# Substitutions in an antibody Fv against a Paracoccus STAS domain-containing protein

The target is a STAS domain-containing protein from Paracoccus: MHALPLPETFDRKAVSAFARTLLDHRGADAVLDASGVARMGTLAVELLIAARKQWQADGKTLSIRDASDPFLTTIQAVGASVQLLQTGGPA

The starting Fv, numbered sequentially along each chain: VH: QVQLVQSGAEVKKPGASVKVSCKGSGYSFEFTLVHWVRQAPGQRLEWIGEINSAIKKGKYNQKFKGRVTLTVDISASTAYMELSSLRSEDTAVYYCARPGPPGKKYGVIWGQGTLVTVSS VL: DVVMTQSPLSLPVTPGEPASISCRSSQSVLNSYGKNLLNWYLQKPGQSPQLLIYGASNRASGVPDRFSGSGSGTDFTLKISRVEAEDVGVYYCMQDLQLPYTFGQGTKVEIK

Structure prediction before any mutation:
């Protein structure tokens, strides 16, 4: 019951709004739920990569507990993976 | 201060419906899951479902699907649980819960609970 | 549904002594990304539940170091290294891998 959901349409406007949510949760471990993502672009992947780097630098964990097919397809297309977007995974 | 405040206790007859509100303060409902959990007297915690505010869709425990509706009003920072066709076994404390706190902490914020009593 | 079974159901303790609570799931709670979706909650008398442990072994913010979680797959343990008076209440394990999310029966920890 501690996971934060990603936007359904993870477009430029949603990226800006969700970045604020991530900033509110800095300084603590976070778990993301990507099961509701229907559409996302490369800007959203860039936000998630930046978030992982920031959580790593903060010494906190960031993980993804579930993912939709659109989410997986998009991150794979840009050479990312769920493991890459989590702290403590491959660099 | 971040908190969830639920509506007051309800006494209902079998066959009636109840709508419990869960109002948040101190941070946004824009990207959250609001979970609903109940606890009958002397029983374990039971997950009812969750409403995803980011997509405005619920996931439900099949036991309650057809009798429970979860909604959220983001601008009012309020989630709602409506349970219909009440039975005596629905007598329980109903909790809302969400990810939190904002800022420097995380975890789960719980409402104070709402006692719903179903009796003839 | 995934059935969560706790042992013991009642655990009287003396302050300063260790406590250990077991949780077994009827199915693996290990997700496809290598994370165990197993959580521990404490419900203190007259209070709402509070998260102690998530992902089998990660302490929630503000939870003292005396609490630790371990296990994988179907078998999990919560340990309290030195029980304090404020630790009394009912401890629940909970899985959030498979709908519906389910809780164990609870373990009532009380001072003897």
């Amino acid at each position: 019951m501690h996971a934060l959901p990603l936007p359904e349409t993870f477009d430029r406007k949603a990226v800006s709004a969700f970045a604020r949510t991530l900033l509110d949760h800095r300084g603590a471990d976070a778990v993301l739920d990507a099961s509701g993502v229907a559409r996302m672009g490369t800007l959203a992947v860039e936000l998630l990569i930046a978030a992982r780097k920031q959580w790593q630098a903060d010494g906190k964990t960031l993980s993804i507990r579930d993912a939709s097919d659109p989410f997986l397809t998009t991150i794979q297309a840009v050479g990312a993976s769920v493991q890459l977007l989590q702290t403590g995974g491959p660099a | 201060q971040v908190q969830l405040v639920q509506s007051g206790a309800e006494v209902k007859k079998p066959g009636a419906s109840v709508k419990v509100s869960c109002k948040g303060s101190g941070y946004s409902f824009e990207f959250t899951l609001v979970h609903w959990v109940r606890q009958a007297p002397g029983q374990r915690l039971e997950w009812i479902g969750e409403i995803n505010s980011a997509i405005k869709k619920g996931k439900y425990n099949q036991k309650f699907k057809g009798r429970v509706t979860l909604t959220v009003d983001i601008s009012a920072s309020t989630a709602y649980m409506e349970l219909s066709s009440l039975r005596s076994e629905d007598t329980a404390v109903y909790y809302c819960a969400r990810p939190g706190p904002p800022g420097k902490k995380y975890g789960v914020i719980w409402g104070q609970g709402t006692l719903v009593t179903v009796s003839s | 549904d995934v059935v969560m079974t706790q042992s013991p159901l009642s655990l009287p303790v003396t302050p300063g002594e260790p406590a250990s609570i077991s949780c077994r799931s009827s199915q693996s709670v290990l997700n496809s990304y290598g994370k165990n979706l197993l959580n521990w909650y404490l419900q203190k008398p007259g209070q709402s539940p509070q998260l102690l442990i998530y992902g089998a072994s990660n302490r929630a913010s503000g939870v003292p170091d005396r609490f630790s979680g371990s296990g994988s797959g179907t078998d999990f343990t919560l340990k309290i290294s030195r029980v304090e008076a404020e630790d009394v209440g009912v401890y629940y394990c909970m899985q959030d891998l498979q709908l519906p999310y389910t809780f164990g029966q609870g373990t009532k920890v009380e001072i003897k």

All structures and outcomes here are computed predictions, and none has been confirmed by experiment.

## Asparagine in place of light-chain Lys35

There is reason to expect that asparagine here makes binding neither stronger nor weaker. Lysine only grazes target Gln86, and asparagine brushes Ser63, Ile64 and Gln86. A salt bridge appears between heavy-chain Glu50 and target Arg65 without evident benefit, and lysine stays.

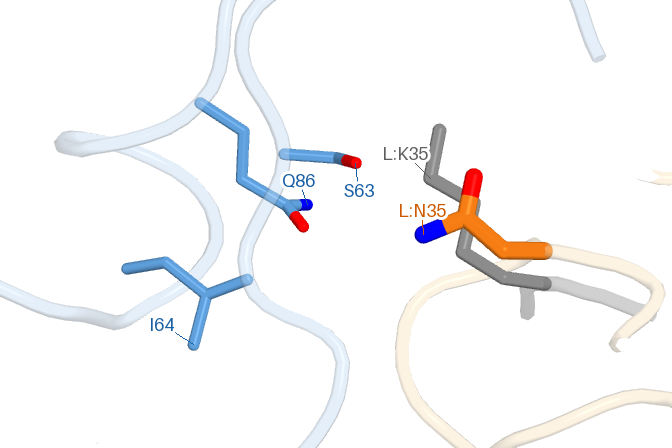
Asparagine (orange) in place of light-chain Lys35 (gray), with target Ser63, Ile64 and Gln86 (blue). Only one of the repeated predictions is pictured each time, with dashes for its possible hydrogen bonds; the discussion ignores those that don't recur across predictions.

## Serine in place of light-chain Asp96

Compared with the parent sequence, serine produces equivalent predicted binding. Aspartate forms a salt bridge with target Arg65, whereas serine has no lasting contact, so that charge pair seems dispensable. Aspartate stays.

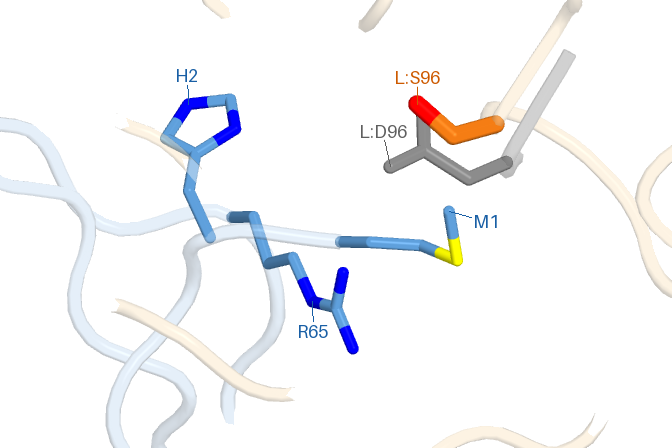
Serine in place of light-chain Asp96, with target Met1, His2 and Arg65.

## Tyrosine in place of heavy-chain Phe31

With tyrosine introduced, modelled affinity holds steady. Both rings rest against target Pro7, Ala17 and Phe18, although tyrosine loses Thr21. The added hydroxyl apparently offers this nonpolar patch nothing, and phenylalanine stays.

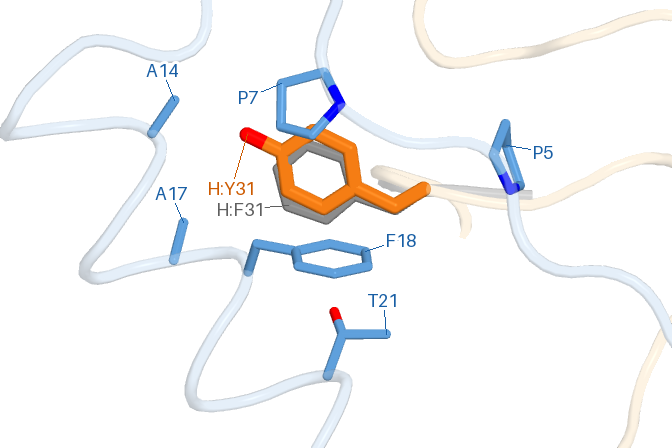
Tyrosine in place of heavy-chain Phe31, with target Pro7, Ala17, Phe18 and Thr21.

## Alanine in place of heavy-chain Lys57

With alanine, the candidate likely ranks alongside the parent sequence. Lysine merely skims target Glu8 despite their opposite charges, so there is probably little to lose when alanine falls out of reach. The substitution is not kept.

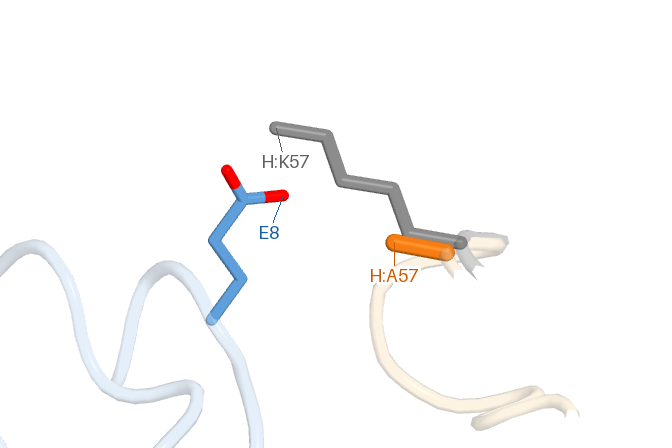
Alanine in place of heavy-chain Lys57, with target Glu8.

## Arginine in place of heavy-chain Lys59

Arginine is expected to make binding neither stronger nor weaker. Lysine scarcely reaches target Ser35. Arginine forms a salt bridge with target Asp33 but also approaches the positive Arg65, so attraction and repulsion may cancel. Lysine stays.

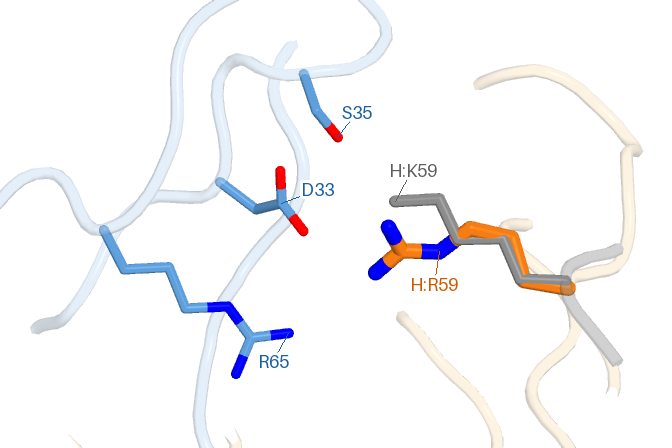
Arginine in place of heavy-chain Lys59, with target Asp33, Ser35 and Arg65.

## Isoleucine in place of heavy-chain Val108

Compared with the parent sequence, isoleucine produces tighter predicted binding and is carried forward. At this CDR-H3 position, valine meets target Met1 and His2, while isoleucine meets only His2.

Elsewhere, light-chain Asp96 gains a hydrogen bond to the target's Met1 backbone, light-chain Tyr33 reaches target Gln86, and heavy-chain Glu50 pairs with target Arg65, while some other contacts lapse. The larger side chain may seat the target's N-terminus more favorably.

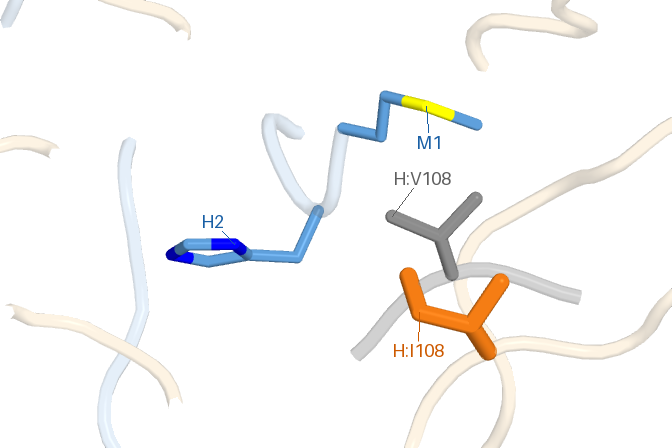
Isoleucine in place of heavy-chain Val108, with target Met1 and His2.

## Leucine in place of heavy-chain Ile108

With leucine introduced, computed affinity holds steady. Leucine touches target Met1 as well as His2, and Met1 trades heavy-chain Trp110 for light-chain Tyr101. Branching seems to matter little when size and hydrophobicity are preserved. Isoleucine stays.

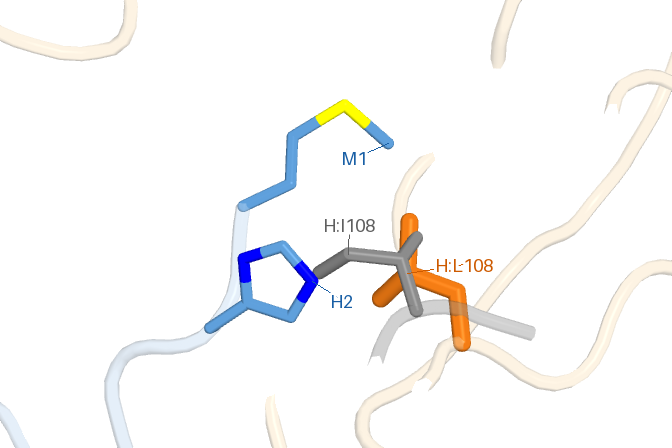
Leucine in place of heavy-chain Ile108, with target Met1 and His2.

## Threonine in place of heavy-chain Ile108

With threonine, the candidate likely ranks below the parent sequence and is set aside. Threonine reaches target Met1 and His2, but light-chain Met94 loses Met1 and light-chain Tyr33 loses target Gln86. A smaller, polar side chain plausibly suits the methionine's greasy surroundings less well.

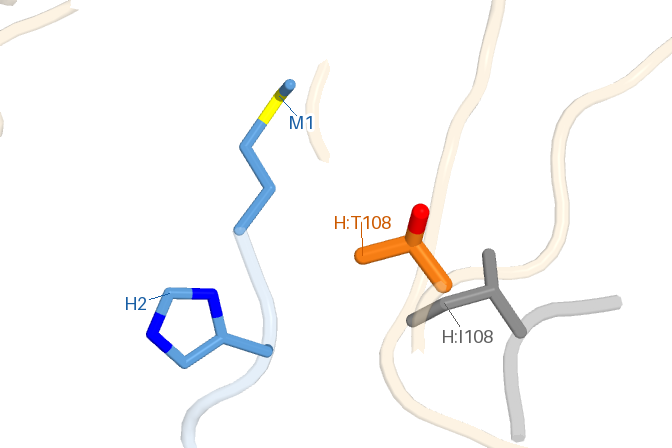
Threonine in place of heavy-chain Ile108, with target Met1 and His2.

## Glycine in place of heavy-chain Lys105

There is reason to expect that glycine makes binding stronger, and it joins the parent sequence. Neither residue touches the target consistently, so contacts do not explain the gain. Glycine might let CDR-H3 adopt a more favorable backbone shape.

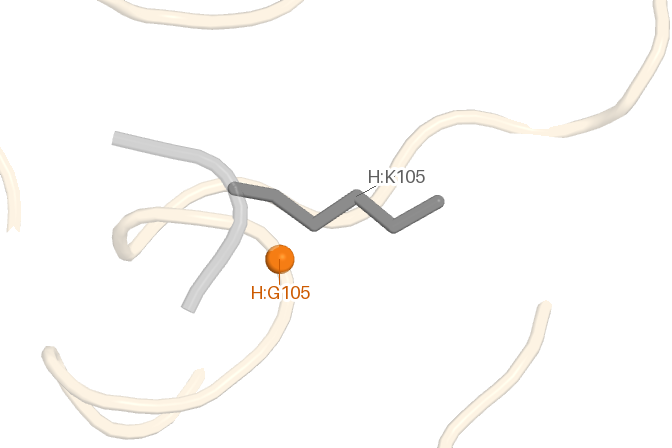
Glycine in place of heavy-chain Lys105, with no target residue near enough to draw.

## Arginine in place of light-chain Lys35

Arginine produces predicted binding equivalent to that of the parent sequence. Lysine now lies against target Thr61, and arginine instead hydrogen-bonds to Ser63 on the same strand. The exchange looks even, and lysine stays.

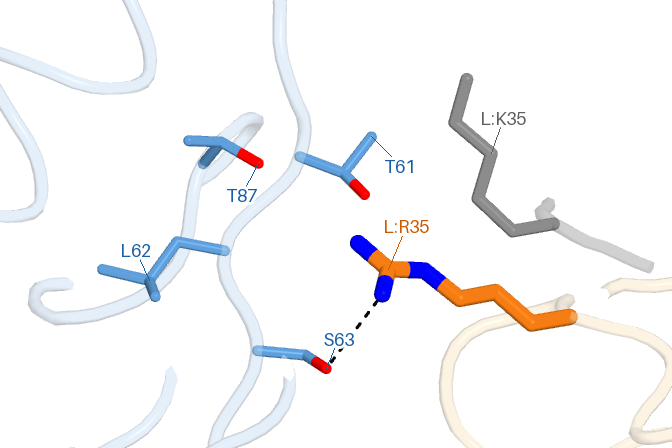
Arginine in place of light-chain Lys35, with target Thr61, Leu62, Ser63 and Thr87.

## Valine in place of heavy-chain Ile108

With valine reintroduced, modelled affinity falls sharply. In the current parent sequence, isoleucine spans target Met1 and His2. Valine holds only Met1, and heavy-chain Pro102 loses target Ala28. Valine, like threonine, appears too small for this space, and isoleucine stays.

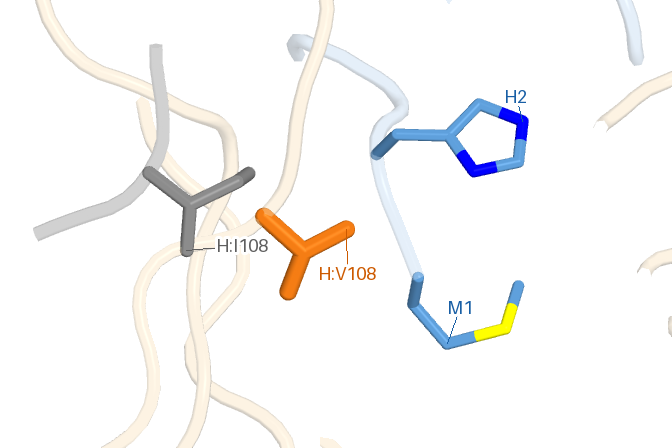
Valine in place of heavy-chain Ile108, with target Met1 and His2.

## Tyrosine in place of heavy-chain Pro101

With tyrosine, the candidate likely ranks far below the parent sequence. Proline sits against target Asp24, whereas tyrosine finds no stable partner. Heavy-chain Tyr27 also loses its hydrogen bond to target His25, and heavy-chain Pro102 leaves His25 and Ala28. Proline, whose rigid ring probably shapes the loop for these contacts, is retained.

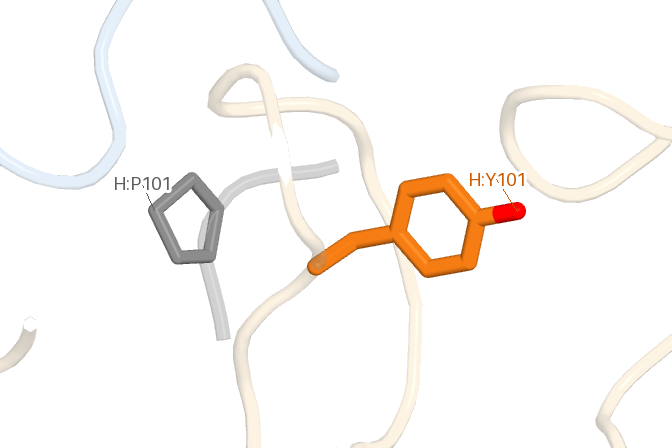
Tyrosine in place of heavy-chain Pro101, with the old binder overlaid on the new pose and no target residue near enough to draw.

## Tryptophan in place of heavy-chain Pro102

Tryptophan is expected to make binding much weaker, so proline stays. Proline nestles against target His25 and Ala28. Tryptophan keeps His25 and adds a backbone-to-backbone hydrogen bond with Asp24, while Ala28 passes to heavy-chain Tyr106. These contacts hardly explain so large a drop, which may reflect lost loop rigidity or excess bulk.

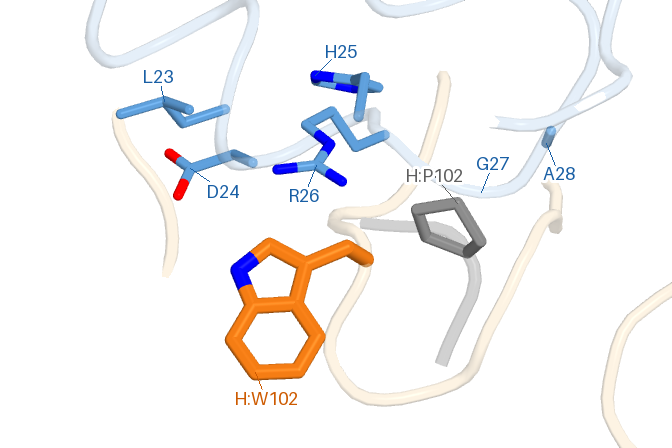
Tryptophan in place of heavy-chain Pro102, with target Asp24, His25, Gly27 and Ala28.

## Phenylalanine in place of heavy-chain Leu33

Compared with the parent sequence, phenylalanine produces tighter predicted binding and is carried forward. It preserves leucine's contacts with target Ala3 and Pro5 and extends to Asp33, while heavy-chain Pro102 gains target Gly27. The broad ring likely covers this surface more completely.

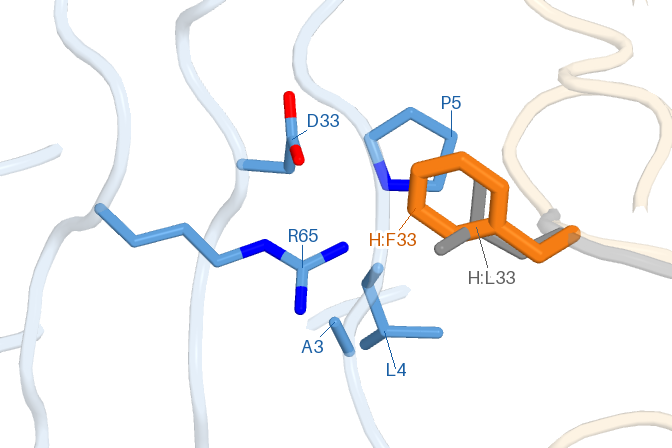
Phenylalanine in place of heavy-chain Leu33, with target Ala3, Pro5 and Asp33.

## Isoleucine in place of heavy-chain Phe31

With isoleucine introduced, computed affinity falls steeply, and phenylalanine stays. Isoleucine keeps target Pro7 and Phe18 but exchanges Ala17 for Pro5. Heavy-chain Ala54 loses target Pro5, and heavy-chain Gly100 and Pro102 lose target His25. Since tyrosine is tolerated here, the patch seems to need an aromatic ring beyond mere hydrophobicity.

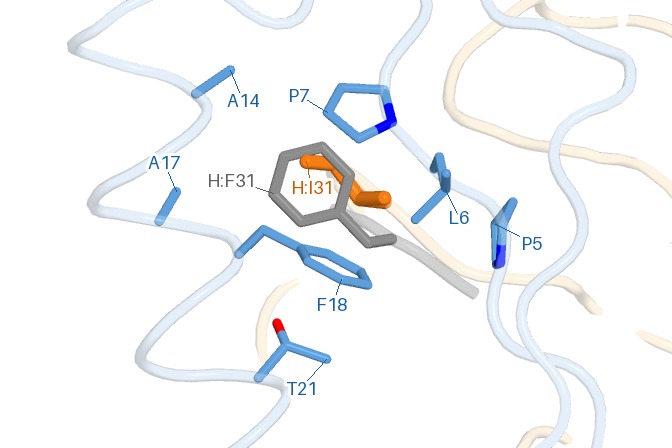
Isoleucine in place of heavy-chain Phe31, with target Pro5, Pro7, Ala17 and Phe18.

## The resulting sequence

The best design carries isoleucine in place of Val108, glycine in place of Lys105 and phenylalanine in place of Leu33, all in the heavy chain. It is predicted to bind far better than the starting Fv, with a confidently modelled interface.

Final sequence: VH: QVQLVQSGAEVKKPGASVKVSCKGSGYSFEFTFVHWVRQAPGQRLEWIGEINSAIKKGKYNQKFKGRVTLTVDISASTAYMELSSLRSEDTAVYYCARPGPPGKGYGIIWGQGTLVTVSS VL: DVVMTQSPLSLPVTPGEPASISCRSSQSVLNSYGKNLLNWYLQKPGQSPQLLIYGASNRASGVPDRFSGSGSGTDFTLKISRVEAEDVGVYYCMQDLQLPYTFGQGTKVEIK

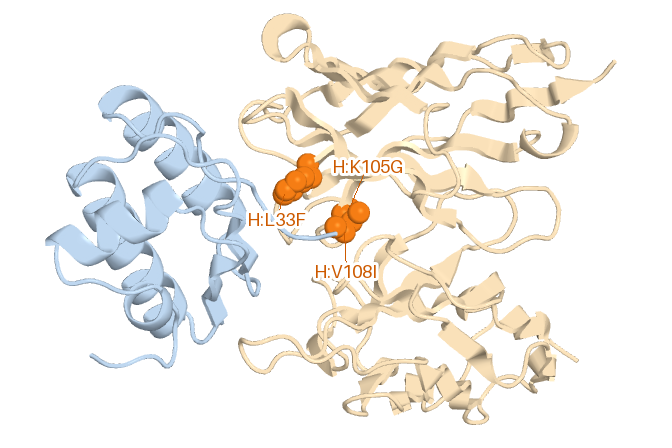
The whole final complex, with the target pale blue, the binder pale orange and the side chains that differ from the start as orange spheres.

## What the predictions favor

The predictions favor nonpolar side chains around the target's N-terminal stretch. Heavy-chain position 108 does best with isoleucine or leucine against target Met1 and His2, while heavy-chain His35 and Trp110 and light-chain Met94 and Tyr101 surround the methionine. Aromatic rings are preferred at heavy-chain position 33, over target Ala3 and Pro5, and at position 31, against target Pro7, Ala17 and Phe18.

In CDR-H3, the models favor heavy-chain prolines at 101 and 102, facing the target from Asp24 to Ala28, and glycine over lysine at 105. They argue against large aromatics in place of those prolines, isoleucine at heavy-chain 31, and smaller or polar residues at heavy-chain 108. The substitutions tried at light-chain 35 and 96 and heavy-chain 57 and 59 leave predicted binding about the same, even when a salt bridge is made or lost.